# Fitting a nanobody to a mixed polar and hydrophobic surface

A surface that mixes charged groups with hydrophobic side chains poses a chemical dilemma. Covering the hydrophobic parts is usually favorable, but any polar group stripped of water along the way needs a new partner. Here a nanobody faces such a site, built from helices, strands and loops, on a cyclic diguanosine monophosphate-binding protein from Gammaproteobacteria. Every structure and outcome below is computed, and none comes from measurement.

Target sequence: MSEHRHFTRIEFDADTRISQGEDVWSVELIDISLNGVLFKQPENWLINPGKALFVNIHLSDQNIIKMECQLVHTTEEEVGCQCKHIDLDSITLLKRLVELNVGSEEMLERELSALIQ

Starting nanobody: EVQLVESGGGLVQPGGSLTLSCAASGSTFGIGDMAWYRQAPGKKRELVAGIGSNGNALYMDSVKGRFTISRDNAKNSVYLQMNSLRAEDTAVYYCAAVKGRLLIPLFEWDYWGQGTLVTVSS

In silico complex, binder last:
């Protein structure tokens, strides 16, 4: 990993749903960053690892962080995904979430700049 | 199919203000994220601010606190209010947009305007 891909992770619990095609799982979120998510492997986890996973994190009824992710690794207990596509509404919500938990705007501006590259 | 036209550029003194406008025309159904970029002489084009369909805004550090991006979805228009302008803000400002509300790679834009010149000089 290059030093330019250093992304702050925060532990965060929210109603998180993963989908692939017609399949949907509610998962326990472990942590989140600007670049991806880690969650506990849910029951009946049967996915195509070559297809995208769509992650919806419900902060409230009106505020949902939506990510298109690629599977990066999985264990019997945990699944890690890297964010590949996100829109501006979702990335601004995610940035604010991380800021509120870390308390450092400067660190996140550097991380966001790395994603812009 | 989609044409973006910027306006509002001009000559302004340091500390002054300008409002840039960008109107989309043509097949504008489904325009999603919109943004302002700028390019100073001899430099690469850089992001200034972006705004999603729901109005969530993102600003680069160099303009945070001085610039405000907004949009009017009914008019398919995006605006950049620029306050406390500095000589370093001198650039051609470009409007950018993507079509579709599906998730897309950040900062990959389908449409670009022709640019409007902003000059900040005493």

Numbering runs sequentially along each chain, with no antibody scheme applied. Each round edits the parent, meaning the best design so far. Residues belong to the nanobody unless identified as the target's.

## CDR3 and the region around target Ile86

Round 1 makes R101M in the third binding loop, CDR3, and predicted affinity is higher. Arg101 has no stable partner, whereas Met101 rests against target His85 and Ile86, which plausibly suit a flexible, uncharged side chain. The nanobody also shifts: Ile104 gains packing against target Ile86, while Met60 and Leu103 give up contacts. The edit is carried forward.

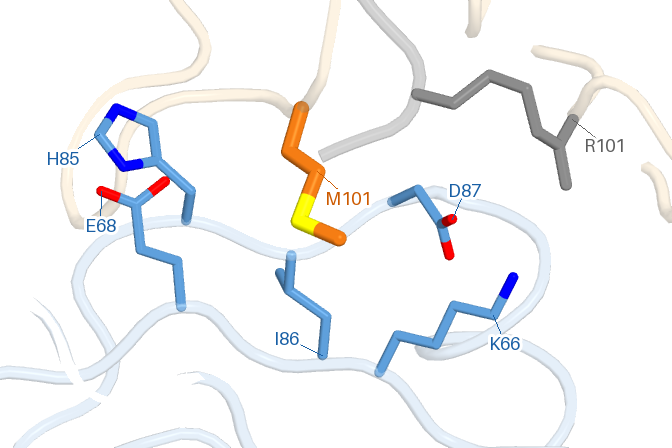
R101M near target His85 and Ile86, with the old binder overlaid on the new pose, the old side chain gray, the new one orange and target residues blue. The close-ups each come from a single predicted structure, whose polar contacts are dashed; some don't hold up in repeat predictions, and the text doesn't count them.

Round 2 combines L102K and L103V, which are expected to reduce affinity. Leu102 shares a backbone hydrogen bond with target Ile86 and lies against target Leu88; lysine keeps neither contact. Val103 and Ile104 pick up interactions with target Ile86, apparently too little to compensate. The parent stays.

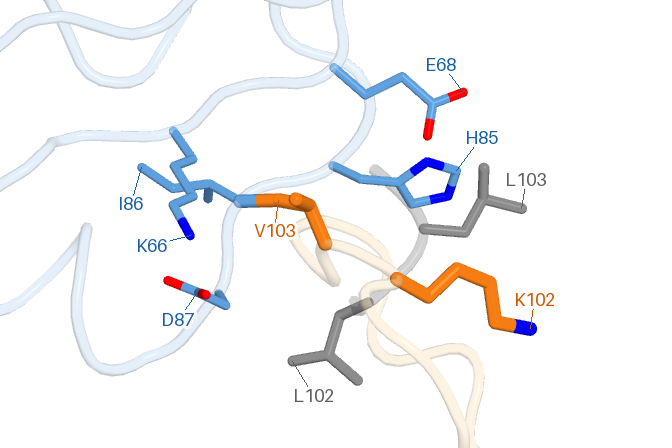
L102K and L103V near target His85, Ile86 and Asp87, with the old binder overlaid on the new pose.

With G32N in CDR1 and L106N in CDR3, the round 3 design is predicted to bind more tightly. Leu106 only grazes target Leu115, but Asn106 forms a backbone-to-backbone hydrogen bond with it. Asn32 brushes target Asp87 where glycine had no lasting contact, and Ile104 and Phe107 gain packing on target Cys83 and Leu88, respectively. A better-seated CDR3 may be the reason, though neither edit is tested alone. Both join the parent.

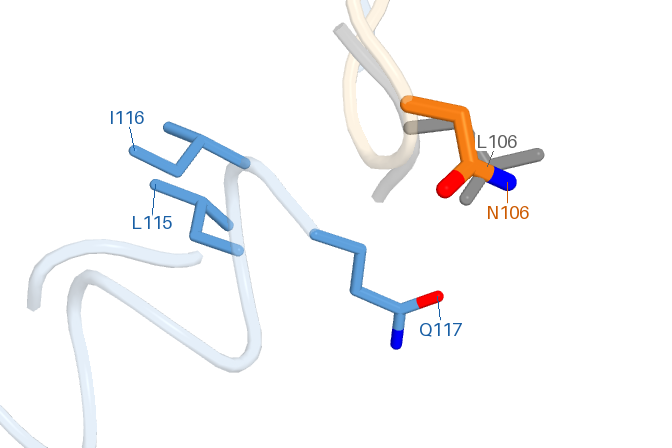
L106N beside target Leu115, Ile116 and Gln117.

## CDR1 and CDR2 at target Leu88 and Asp89

Round 4 pairs D33S with N56R, and predicted affinity is much lower. Like Asn56, Arg56 hydrogen-bonds to target Asp89, and it adds a salt bridge there while reaching target Gln62, Asn63 and Leu93. Ser33 keeps aspartate's hydrogen bond to the target Leu88 backbone but loses contact with target Asp87. Asn54 also loses a hydrogen bond to target Asp89. These losses may outweigh the gains, and neither edit is kept.

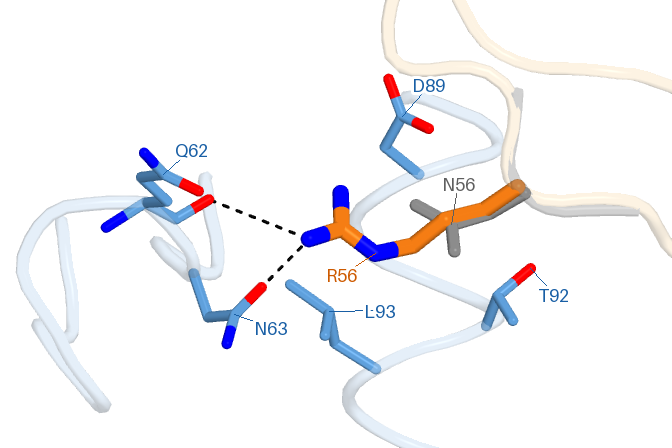
N56R among target Gln62, Asn63, Asp89, Thr92 and Leu93.

D33Q and N56R, in round 5, make binding far less likely, by the model. The parent's Asp33 and Asn56 hold the neighboring target residues Leu88 and Asp89. The variant cannot be placed reliably, so it offers no contacts to interpret and is set aside.

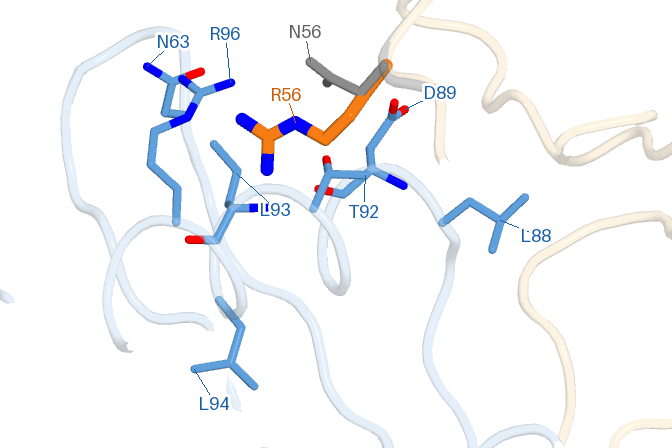
N56R near target Asn63, Asp89 and Leu93, with the variant overlaid on the parent's pose.

Round 6 tries G52N with N56H, a pair predicted to be strongly deleterious. No dependable pose emerges, and the parent stands. Gly52 sits just within reach of target Leu88 and Asp89, so an added side chain might crowd them, while histidine may not reproduce the hydrogen bonds of Asn56.

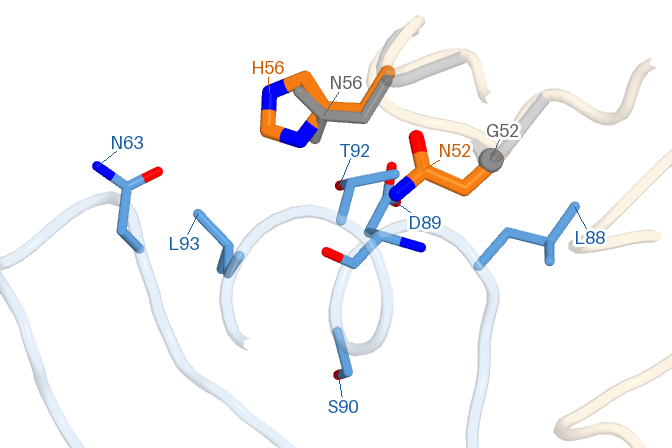
G52N and N56H near target Leu88, Asp89 and Thr92, with the variant overlaid on the parent's pose.

In round 7, D33E and P105L are expected to reduce affinity sharply. Glu33 retains the bond to the target Leu88 backbone, but its longer side chain brings negative charge close to target Asp87, a likely repulsion. Position 105 trades target Leu115 for target Ile86, and both Ile104 and Phe107 lose packing. The pair is dropped.

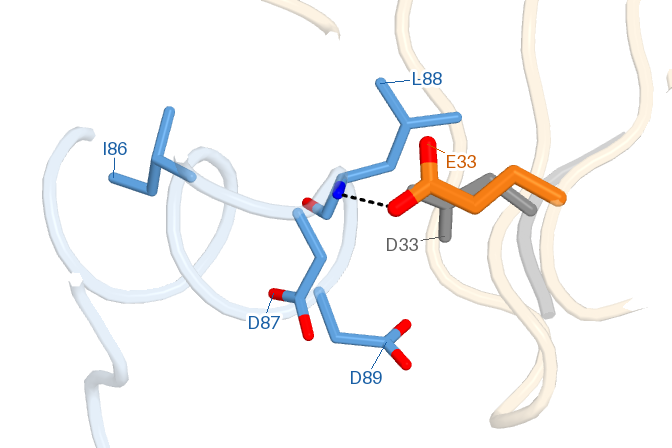
D33E beside target Asp87, Leu88 and Asp89.

Round 8 introduces N56L and N106S, and the design is predicted to bind much more weakly. Leu56 covers target Asp89, Thr92 and Leu93 without asparagine's hydrogen bonds, possibly leaving a carboxylate short of partners. Ser53 also loses its backbone bond to target Asp89, and Ser106 lacks the one Asn106 makes to target Leu115. Neither edit is retained.

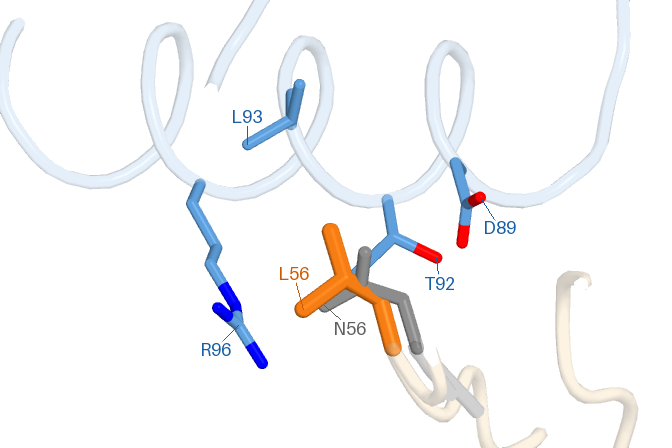
N56L beside target Asp89, Thr92 and Leu93.

For D33L with S53G, in round 9, predicted affinity is far lower. The parent's Asp33 and Ser53 hydrogen-bond to target Leu88 and Asp89, respectively. Removing both polar side chains may undo that network, although the variant's placement is too uncertain to tell. The parent is unchanged.

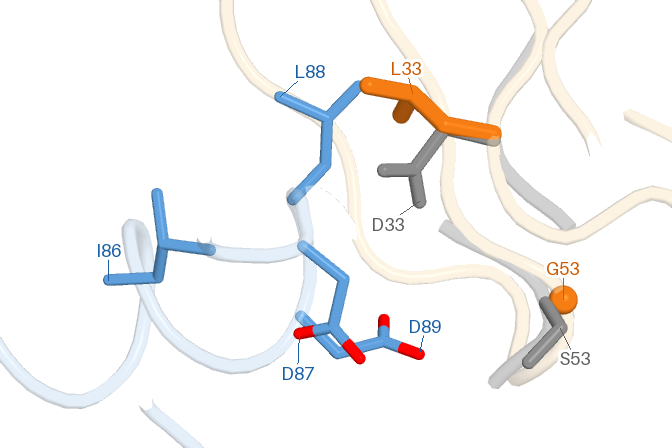
D33L and S53G near target Asp87, Leu88 and Asp89, with the variant overlaid on the parent's pose.

Round 10 makes G52M and L103Q, and by the model this design is much less likely to bind. It has no convincing pose and is discarded. Glutamine replaces a leucine that leans on target His85, while methionine adds bulk beside target Leu88 and Asp89. Crowding at position 52 would also fit round 6, but neither round isolates it.

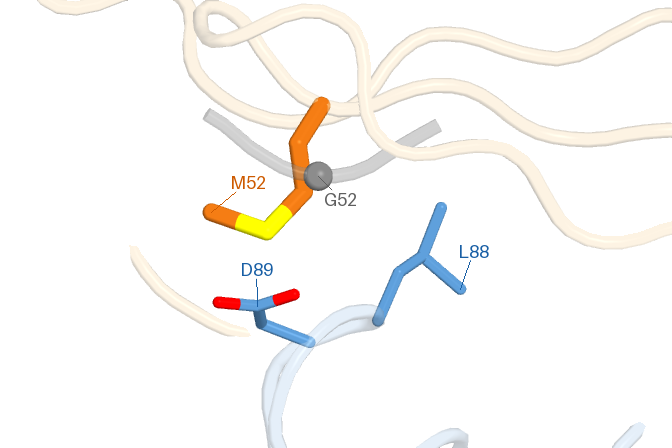
G52M beside target Leu88 and Asp89.

## CDR2 and CDR3 against the target's helices

The round 11 edits, N56S and F107L, are predicted to be deleterious. Ser56 preserves the kinds of contact that asparagine makes. Phe107, however, spans target Leu88, Ile91 and Ile116, and leucine reaches only the last of these. Reduced hydrophobic coverage is a reasonable explanation, despite new contact between Leu58 and target Lys95. The parent remains.

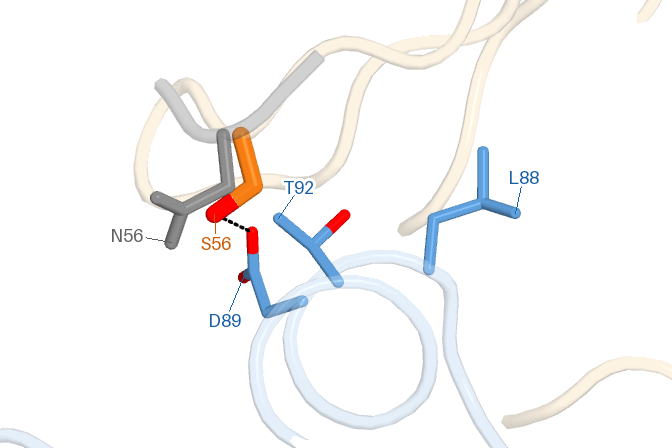
N56S beside target Leu88, Asp89 and Thr92.

Round 12 tests W109I alone, and predicted affinity is much lower. Trp109 merely skims target Leu88, and isoleucine has no persistent contact. Yet Ile104 loses packing on target Cys83 and Lys84, and Phe107 on target Leu88, even as Asn32 gains a hydrogen bond to target Asp87. Tryptophan may brace CDR3 so that its neighbors can reach the target, and it stays.

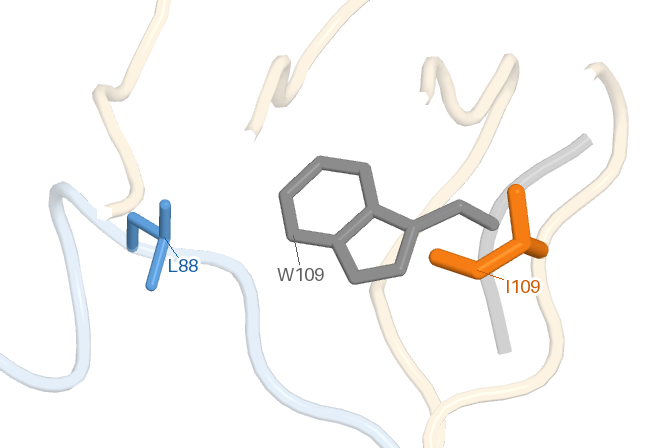
W109I beside target Leu88.

N56R and L58D, in round 13, are expected to reduce affinity greatly. In the parent, Asn56 bonds to target Asp89 and Leu58 rests on target Leu112. Aspartate would probably suit that hydrophobic contact poorly, but there is no trustworthy pose to check. The variant is set aside.

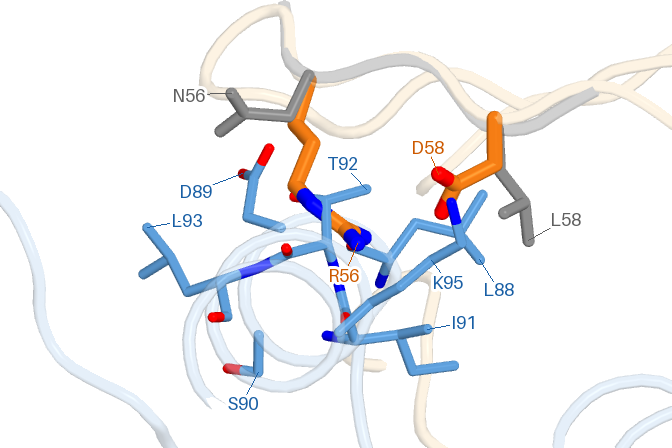
N56R and L58D near target Asp89, Thr92 and Lys95, with the variant overlaid on the parent's pose.

Round 14 pairs N56R with L103R, and the design is predicted to bind much more tightly. Where Asn56 contacts target Asp89 and Thr92, Arg56 extends to target Leu93, hydrogen-bonds to target Asn63 and the target Gln62 backbone, and forms a salt bridge with target Asp89. Arg103 lies against target His85, as leucine did. Target Ile116 gains packing from Met60 and a backbone bond with Phe107.

Both edits enter the parent. Arg56 makes the same contacts in round 4, so these alone cannot explain the gain, which may depend on Arg103 or on keeping Asp33 and Leu58.

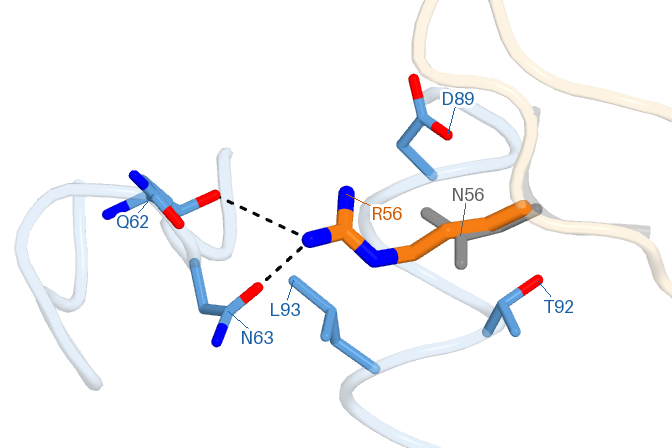
N56R among target Gln62, Asn63, Asp89, Thr92 and Leu93.

## CDR3 along the target's strands and C-terminus

Round 15 restores the starting residue with M101R, and predicted affinity is lower. Both side chains contact target His85 and Ile86, but arginine exchanges methionine's packing on target Lys66 and Met67 for contact with target Phe54 and a salt bridge to target Glu68. Meanwhile, Lys64 loses its salt bridge to target Glu109. As in round 1, uncharged packing seems to suit this spot better, and Met101 stays.

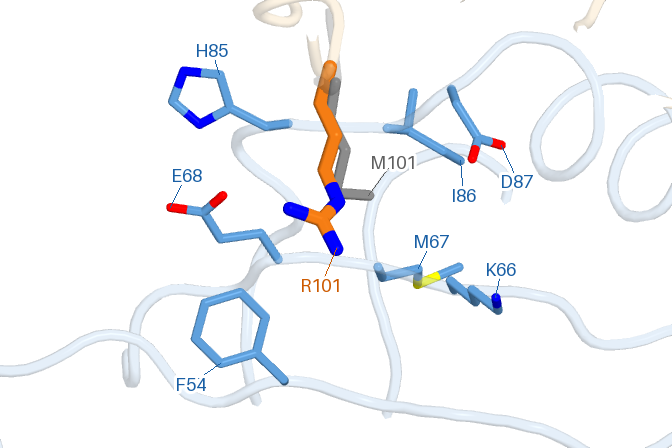
M101R among target Phe54, Lys66, Met67, Glu68, His85 and Ile86.

I104V, in round 16, is predicted to be neutral. Valine keeps the backbone bond to target Lys84 and the packing on target Cys83, Lys84, Ile86 and Leu115, suggesting that isoleucine's extra carbon adds little. The parent keeps Ile104.

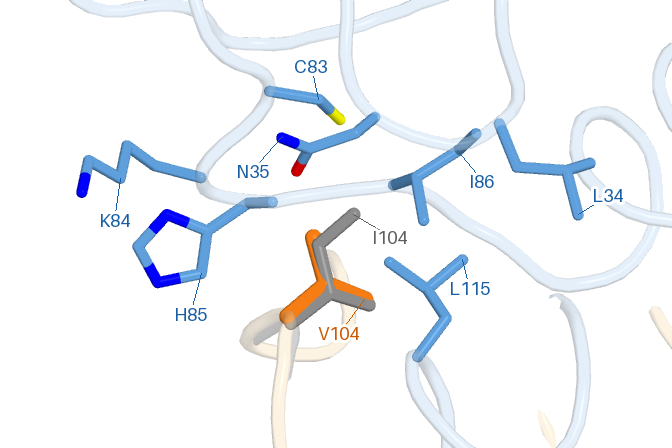
I104V among target Cys83, Lys84, Ile86 and Leu115.

Round 17 combines I104Y and N106T, which are expected to reduce affinity substantially. Tyrosine reaches farther than isoleucine, touching target Ile91 and hydrogen-bonding to the target Leu34 backbone. However, Thr106 lacks asparagine's backbone bond to target Leu115, and target Ile116 loses its Met60 contact and its bond with Phe107. Either the bulky ring or the branched threonine could be unseating the loop, and neither is kept.

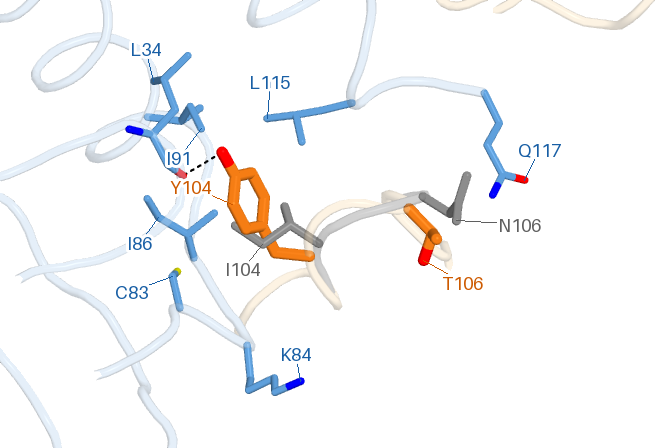
I104Y and N106T near target Leu34, Ile86, Ile91, Leu115 and Gln117.

## The whole interface

The best design is that of round 14, carrying G32N, N56R, R101M, L103R and L106N. It is predicted to bind much more tightly than the start, with a confidently modelled interface.

Final nanobody: EVQLVESGGGLVQPGGSLTLSCAASGSTFGINDMAWYRQAPGKKRELVAGIGSNGRALYMDSVKGRFTISRDNAKNSVYLQMNSLRAEDTAVYYCAAVKGMLRIPNFEWDYWGQGTLVTVSS

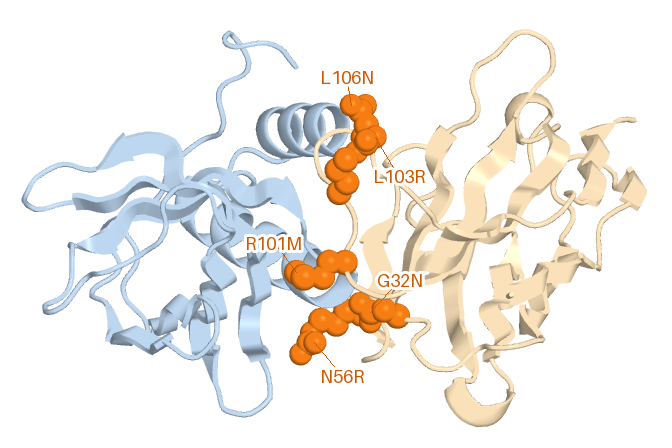
The final complex, with the target pale blue, the nanobody pale orange and side chains that differ from the start shown as orange spheres.

Around target Asp87 to Asp89, the predictions favor a polar network of Asp33, Ser53 and Asn54, with a compact glycine at 52. Arginine is favored at 56 in the company of Arg103, Asp33 and Leu58. In CDR3, they favor methionine at 101, leucine at 102, isoleucine or valine at 104, and aromatic rings at 107 and 109. Backbone hydrogen bonds from positions 102, 104, 106 and 107 fasten this loop to the target, and asparagine is the only residue tried at 106 that supports its bond.

The predictions argue against arginine at 101 and isoleucine at 109. With less certainty, because those edits come in pairs, they also disfavor replacing Asp33, adding bulk at 52 or 104, putting leucine at 56, and placing charge at 58 or 102. Overall, they favor a binder that gives target Asp89 polar partners and covers target Ile86, Leu88, Leu115 and Ile116 with hydrophobic side chains while keeping its backbone bonds intact.